Refining a nanobody against a Serratia decarboxylase

Let's begin with an arginine. It sits on a helix of our target, 4-carboxymuconolactone decarboxylase from Serratia, and offers a binder a charged tip, a long stem to lean on and a backbone open to hydrogen bonding.

Here is the target: MCEIYTLGYLARRYSVLTILFFVDLQYQKSRFLPAVIAGSFRLLLNRQEKMMQPSQQAGQQAFGDIAPKLAQLSDSVLFDDVWQRPILTPRERSLITVAALVALNRVEQLPFHLQLAQRNGVNVEQLAELITHLAFYAGWPAAASAVARLRELKQE

And here is our starting nanobody: QVQLQESGGGLVQPGGSLRLSCAASGSPLSGFNVGWYRQDPGKGRELVALILKRGTTNYAGSVKGRFTISRDNAKNTVYLEMSSLKPEDTAVYYCNALRILSRYEMEDFWGQGTQVTVSS

A model of the two together, with the target as the first chain:
């Protein structure tokens, strides 16, 4: 009799395809495959299918080796939920995000959000005006850093 | 890889209407934010209308109230319904499909464009 623990051990050492072949061989030798073994097999398939989800994995690959929860939150909460909510437009969200990054001098995150803002309908002239406005509230060094990031994106 | 094909452009009189279509192959558009952009010769592309994958829409001020973007995931197609057309709406219209891969990386695909001309 094949026990559930044995199937769990095999799942840790072998690929899903290897396990499918092994379970298929056990089924062919026994016409009475227990429902418990079939249920465990479906659980293993569901875990493998979740691991192979398509573009939702991209954020996890950026952080997923070191900070897997942060990657999950970035993919599912920030970009797939918060940014999708209609109470603020994508344009408004981009203006707010760029303003916060400028004010906090977050130069590493600026290029991505300057580009996203343009896709969301904020042109380069408007981004420059945003930075000019913020020089008087967030300070000239932060504004200068942001102008530099905008100049680099424009050259691309 | 996603391939986008725009259609529905043409010549129309001021005040007229057109419907643009952006049909996709290669992947479902349901996973993408999709936008219509327009471009005059020698200028950059300007966002006209945007529809996010969950359905939120955004419009350029110059077209708000006149244009409507919509998505039909069963047909893998995004539409731009254009009404009350003005001569200044004359441009090549491009479809773009965008998805965010990470906080540092996005992926987008462009169609080849369709000409819209508004002239009496």
């Amino acid at each position: 009799m094949c026990e559930i623990y044995t199937l769990g051990y095999l799942a840790r050492r072998y690929s899903v395809l290897t396990i499918l072949f092994f379970v298929d061989l056990q089924y062919q030798k026994s016409r009475f495959l227990p429902a418990v073994i079939a249920g465990s097999f479906r659980l293993l398939l569901n875990r493998q299918e979740k691991m192979m989800q398509p573009s939702q994995q991209a954020g996890q690959q950026a952080f997923g080796d070191i900070a897997p929860k942060l990657a999950q939150l970035s993919d599912s909460v920030l970009f797939d939920d918060v940014w999708q909510r209609p109470i603020l437009t994508p344009r408004e969200r981009s203006l707010i995000t760029v303003a916060a990054l400028v004010a906090l001098n977050r130069v590493e995150q600026l290029p991505f959000h300057l580009q996203l803002a343009q896709r969301n309908g904020v042109n380069v002239e408007q981004l420059a005006e945003l930075i000019t406005h913020l020089a008087f509230y967030a300070g000239w060094p932060a504004a200068a850093s942001a102008v530099a990031r905008l100049r680099e994106l424009k050259q691309e | 890889q996603v391939q986008l094909q725009e259609s529905g452009g043409g010549l129309v009189q001021p005040g007229g209407s057109l419907r643009l279509s952006c049909a996709a192959s290669g992947s479902p558009l349901s996973g993408f934010n999709v936008g219509w952009y327009r471009q005059d010769p020698g200028k950059g592309r300007e966002l006209v209308a945007l529809i996010l994958k969950r359905g939120t829409t955004n419009y350029a001020g110059s077209v708000k109230g006149r244009f409507t973007i919509s998505r039909d995931n069963a047909k893998n197609t995004v539409y731009l319904e254009m009404s009350s057309l003005k001569p200044e709406d004359t441009a090549v219209y491009y479809c773009n499909a965008l998805r965010i891969l990470s906080r540092y990386e996005m992926e987008d695909f462009w169609g080849q464009g369709t000409q819209v001309t508004v002239s009496s």

Every structure and binding effect we discuss is computed, not measured. Numbering runs sequentially along each chain and follows no antibody scheme.

That arginine is Arg119. The binder's Asp108 forms a salt bridge with it, and framework Tyr37 hydrogen bonds to its backbone. The binder's CDR3 loop covers the target's Phe79, Phe112 and Leu116, while CDR2 lies along the stretch from Asp80 to Pro90. Each round starts from the best design so far, our working design.

Round one makes two replacements, N58W and I100L. The binder's Asn58, in CDR2, rests on the target's Thr89 and Pro90, and Ile100, in CDR3, on Phe79, Phe112 and Leu116. We annotate the pair as strongly affinity-reducing in prediction, and drop it. No reliable pose emerges. Tryptophan may be too bulky, or leucine the wrong shape, but we cannot separate the two.

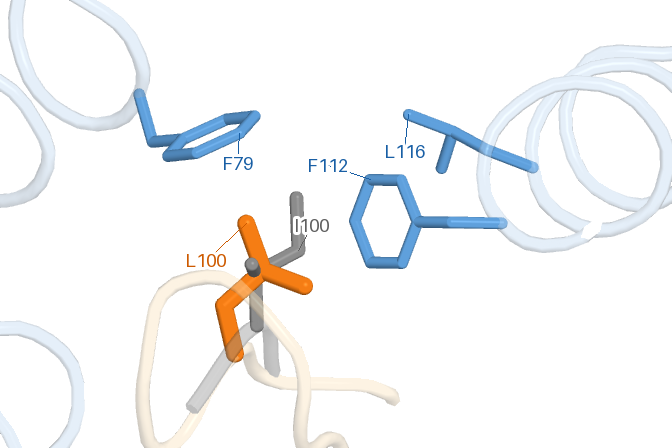
I100L laid onto the earlier pose, with the old side chain gray, the new one orange, and target Phe79, Phe112 and Leu116 blue. Each close-up shows one of several predicted models, with close polar atoms joined by dashes; the description keeps to bonds found in a majority of the models.

Round two tries I100G alone, changing the isoleucine on that same hydrophobic patch. The binder's predicted hold loosens greatly, so isoleucine stays. The complex cannot be modelled with confidence. Glycine probably leaves the patch uncovered and makes the loop floppier.

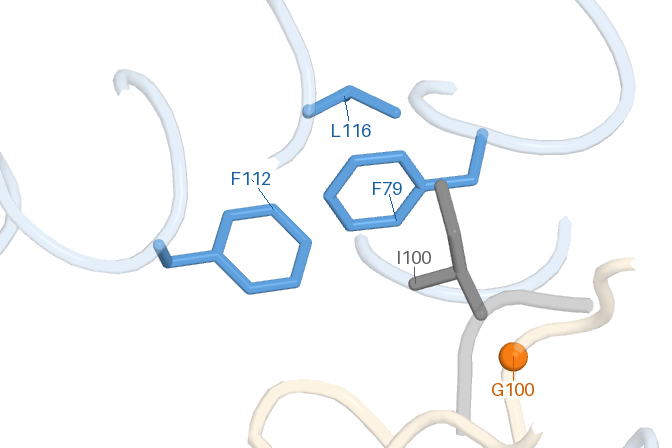
I100G laid onto the earlier pose, beside target Phe79, Phe112 and Leu116.

Round three is L52D in CDR2, where leucine lies against the target's Gln84 and Pro90. The computed verdict is a large loss, and we keep leucine. Again there is no trustworthy pose, but burying a charge against proline would plausibly be costly.

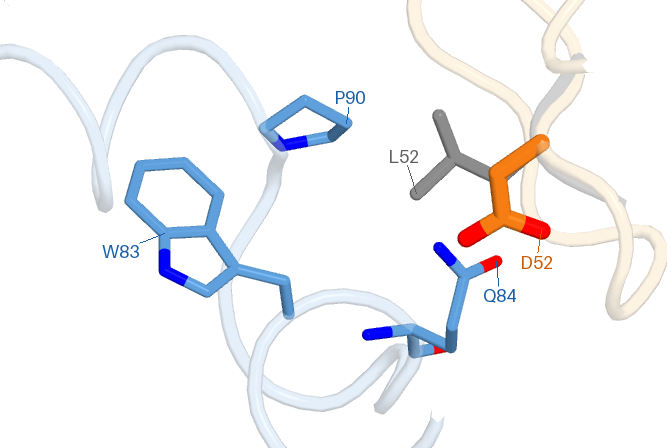
L52D laid onto the earlier pose, near target Trp83, Gln84 and Pro90.

Round four is R54G. This CDR2 arginine forms a salt bridge with the target's Asp81, hydrogen bonds to the backbone of Asp80, and meets Gln84 through packing and a bond from its own backbone. The predicted annotation is roughly affinity-neutral, and the working design stands. Glycine retains only the backbone bond to Gln84, suggesting that the side chain adds little, perhaps because water competes for its polar contacts.

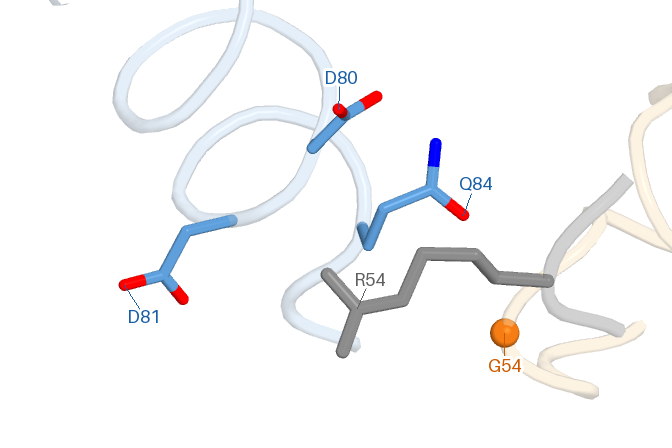
R54G with target Asp80, Asp81 and Gln84.

Round five pairs L52W with L101N. Leu52 sits on the target's Gln84 and Pro90, while Leu101, in CDR3, grazes Ala58. The modelled hold is essentially unchanged, and neither is adopted. Tryptophan keeps leucine's partners and adds Trp83, and asparagine brushes Asp75 and Phe79. The binder shifts, gaining contacts through its Asn33 and Ser102 but losing some through Asn58 and Leu98. These changes may simply cancel.

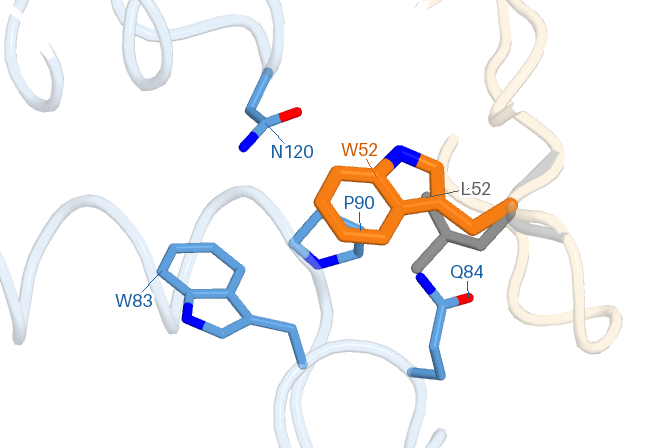
L52W with target Trp83, Gln84, Pro90 and Asn120, the old binder laid onto the new pose.

Round six combines L101W and M106S in CDR3. Leu101 hardly reaches the target, and Met106 lies across the target's Phe112, Gln115 and Leu116. Our predicted verdict is a heavy loss, so both are discarded. No convincing pose is found. Losing methionine's hydrophobic cover is a plausible cause, though the tryptophan could also interfere.

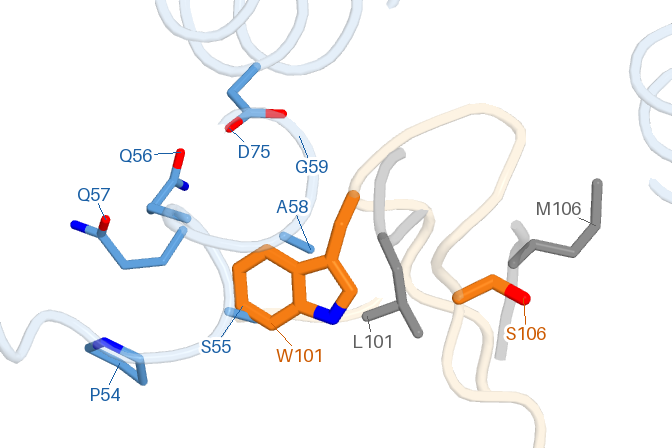
M106S and L101W laid onto the earlier pose, with target Pro54 through Gly59 and Asp75.

Round seven brings L50F and S102A. Leu50, in CDR2, nestles against the target's Pro90 and Asn120, and Ser102, in CDR3, skims Ala58, Ala62 and Phe112. The pair is predicted to be sharply affinity-reducing, and we leave it behind. Without a dependable pose, we can only suspect that phenylalanine crowds the space leucine fills.

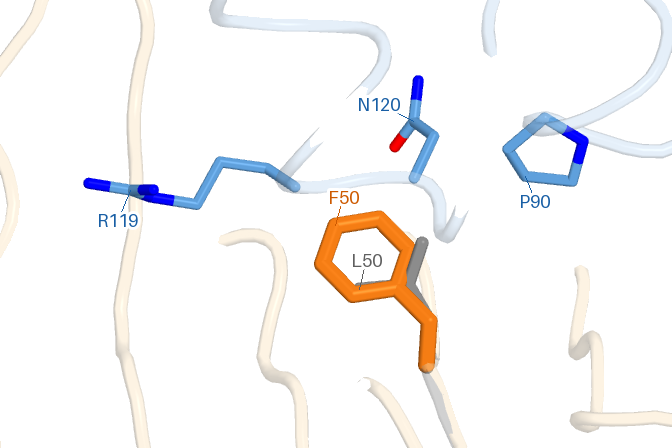
L50F laid onto the earlier pose, among target Pro90, Arg119 and Asn120.

Round eight is N58E, at the asparagine resting on the target's Thr89 and Pro90. The predicted hold tightens, and Glu58 joins the working design. It lies against Pro90 and Arg91 and hydrogen bonds to the backbone of Arg91. Its extra reach probably helps. The nearby positive charge may suit it too, although no salt bridge appears.

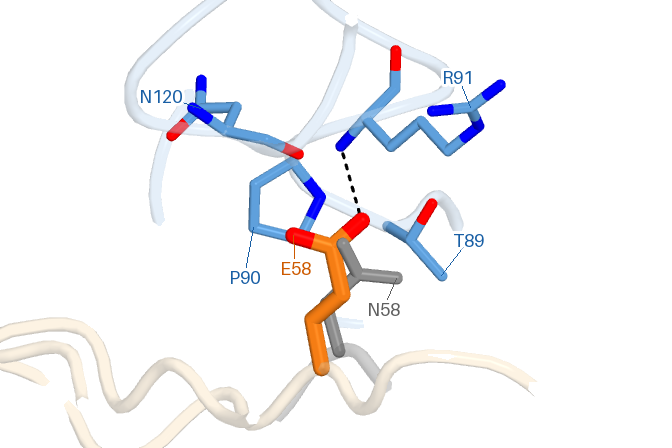
N58E with target Thr89, Pro90, Arg91 and Asn120.

Round nine tries I100P, replacing the isoleucine that spans the target's Phe79, Phe112 and Leu116. The computed verdict is a loss, so isoleucine remains. In a shifted pose, proline touches both phenylalanines but misses Leu116. Its compact ring seems to cover too little of the patch.

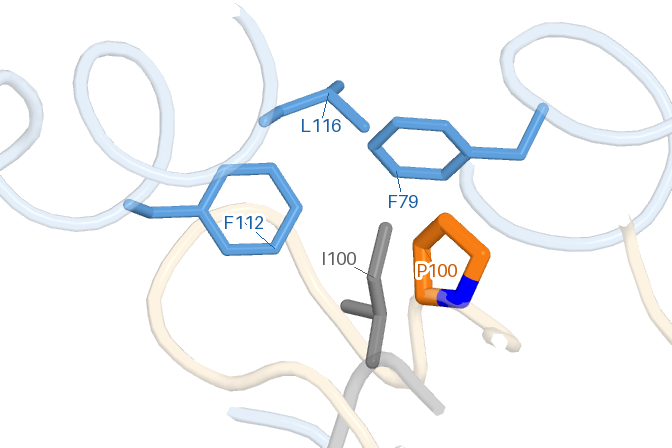
I100P with target Phe79, Phe112 and Leu116.

Round ten couples that same I100P with R103P, at a CDR3 arginine lying on the target's Phe63 and Phe79. The predicted annotation is strongly affinity-reducing, and neither is kept. Pro100 now reaches only Phe79, while Pro103 meets Phe63 and Ser74. Despite some new packing elsewhere, the binder's Thr56 and Glu58 lose their hydrogen bonds to the target's backbone. Two prolines may bend CDR3 enough to disturb CDR2's fit as well.

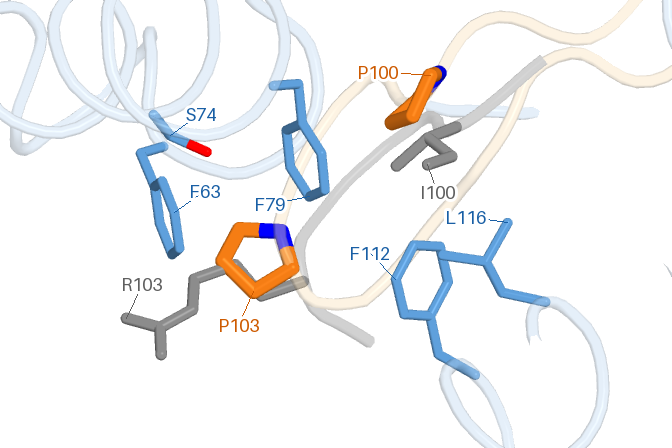
R103P and I100P with target Phe63, Ser74, Phe79, Phe112 and Leu116.

Round eleven is K53S. This CDR2 lysine leans on the target's Asp80 and Gln84, with a salt bridge to the first and a bond from its backbone to the second. The modelled hold loosens, and lysine stays. Serine only grazes Gln84, and the binder's Leu50 and Glu58 each lose some packing. Lysine's length and charge probably help seat the loop.

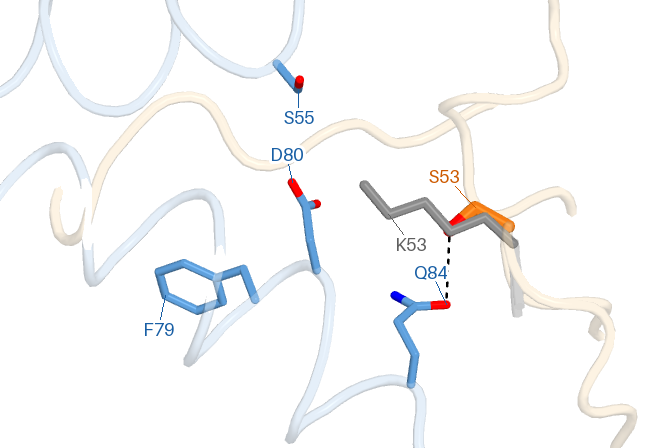
K53S with target Ser55, Phe79, Asp80 and Gln84.

Round twelve makes L98Y and E107Q in CDR3. Leu98 rests on the target's Arg119, and Glu107 has no lasting contact. The predicted verdict is a gain, and both enter the working design. The pose adjusts, with Tyr98 lying against Leu116 and Arg119 and hydrogen bonding to Asn120, while Gln107 just brushes Gln56. A ring with a polar tip seems well suited to this mixed surface, but neither replacement is tested alone, so the credit belongs to the pair.

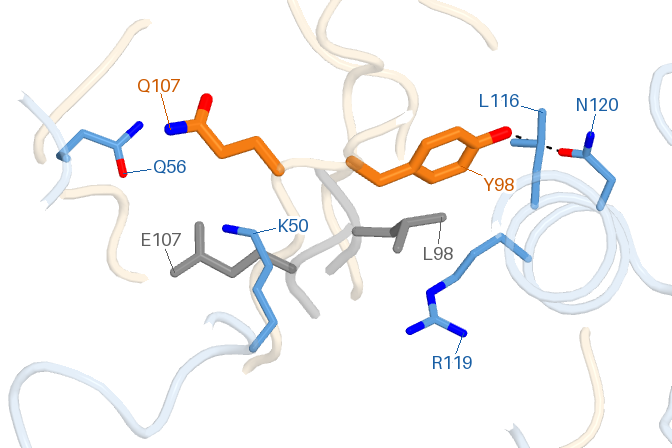
L98Y and E107Q with target Lys50, Gln56, Leu116, Arg119 and Asn120.

Round thirteen joins L50N and S102I. Leu50 contacts the target's Pro90 and Asn120, and Ser102 now lightly touches Asp75. The prediction marks them as severely affinity-reducing, and we drop both. The binder moves, with Ile102 settling on Ala71 and Asp75 and Asn50 scarcely reaching Arg119 and Asn120. Together with round seven, this suggests that position 50 wants leucine's size and oiliness, but both rounds also change Ser102, which could be responsible.

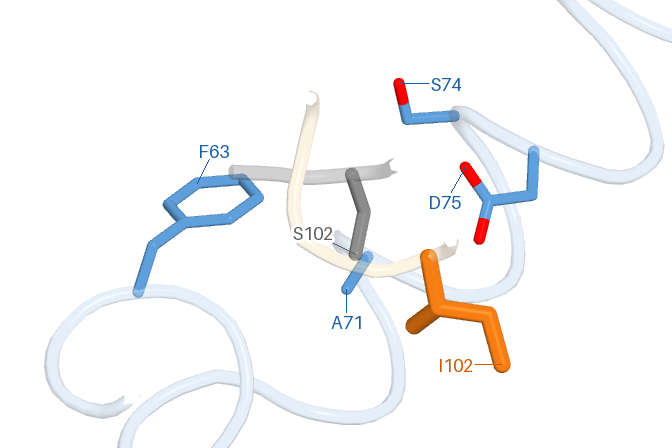
S102I with target Phe63, Ala71, Ser74 and Asp75.

Round fourteen tests R54L and F109M. Arg54 currently engages the target's Gln84 and the backbone of Asp80, while Phe109, in CDR3, has no consistent target partner. The predicted hold loosens, so the working design stands. In a shifted pose, leucine keeps the Gln84 contacts but loses the Asp80 bond, and methionine finds no steady partner. The contacts do not readily explain this, since glycine gave up that bond with little effect.

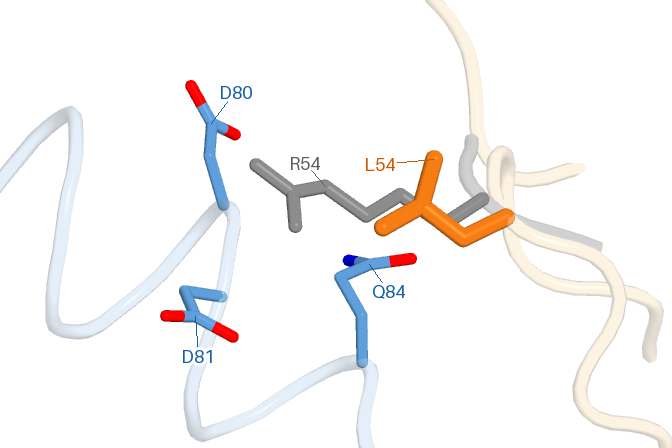
R54L with target Asp80, Asp81 and Gln84.

Round fifteen is T56D. This CDR2 threonine hydrogen bonds to the backbone of the target's Gln84 and sits against Pro86. The computed verdict is a large loss, and threonine stays. Aspartate barely reaches either partner, and as the pose moves, the binder's Leu52 and Lys53 lose contacts with Gln84. Threonine likely donates a hydrogen bond to a backbone carbonyl, which a charged aspartate cannot do.

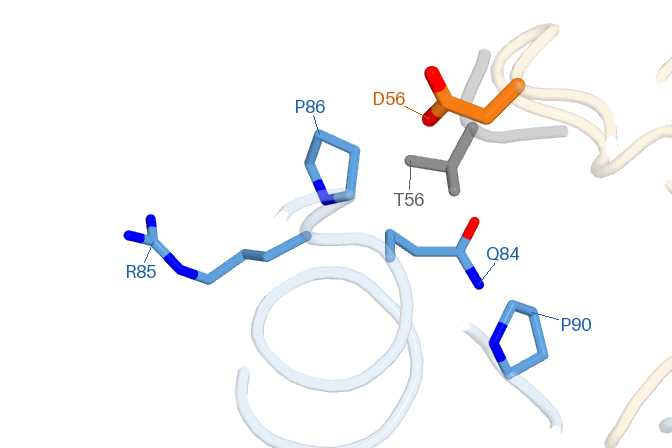
T56D with target Gln84, Arg85, Pro86 and Pro90.

Our best design therefore carries N58E, L98Y and E107Q. It is predicted to bind far better than the start, with moderate confidence in the modelled interface.

Here is its sequence: QVQLQESGGGLVQPGGSLRLSCAASGSPLSGFNVGWYRQDPGKGRELVALILKRGTTEYAGSVKGRFTISRDNAKNTVYLEMSSLKPEDTAVYYCNAYRILSRYEMQDFWGQGTQVTVSS

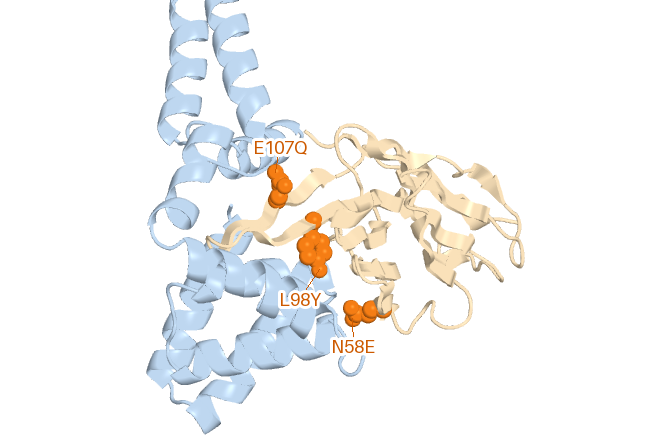
The whole final complex, with the target pale blue, the binder pale orange and the side chains changed by N58E, L98Y and E107Q as orange spheres.

So what does this target want? On its Phe79, Phe112 and Leu116 patch, the predictions favor a hydrophobic side chain that spans the surface, as the binder's Ile100 does, with Met106 alongside. Around its Arg119 and Asn120, they favor Tyr98, introduced together with Gln107. The binder's Tyr37, Leu47 and Asp108 also contact this region, though they are never varied.

Along CDR2, the predictions favor lysine at 53 facing the target's Asp80, threonine at 56 for the backbone of Gln84, and glutamate at 58 reaching Arg91. Position 52 appears to need hydrophobic bulk, leucine remains the safest choice at 50, and position 54 can lose its side chain at little predicted cost.

The predictions disfavor aspartate at 52 or 56, glycine or proline at 100, and a further proline at 103. Notice that a negative charge is favored at 58 and disfavored just two residues away, so choose each side chain for the particular target atoms it will face.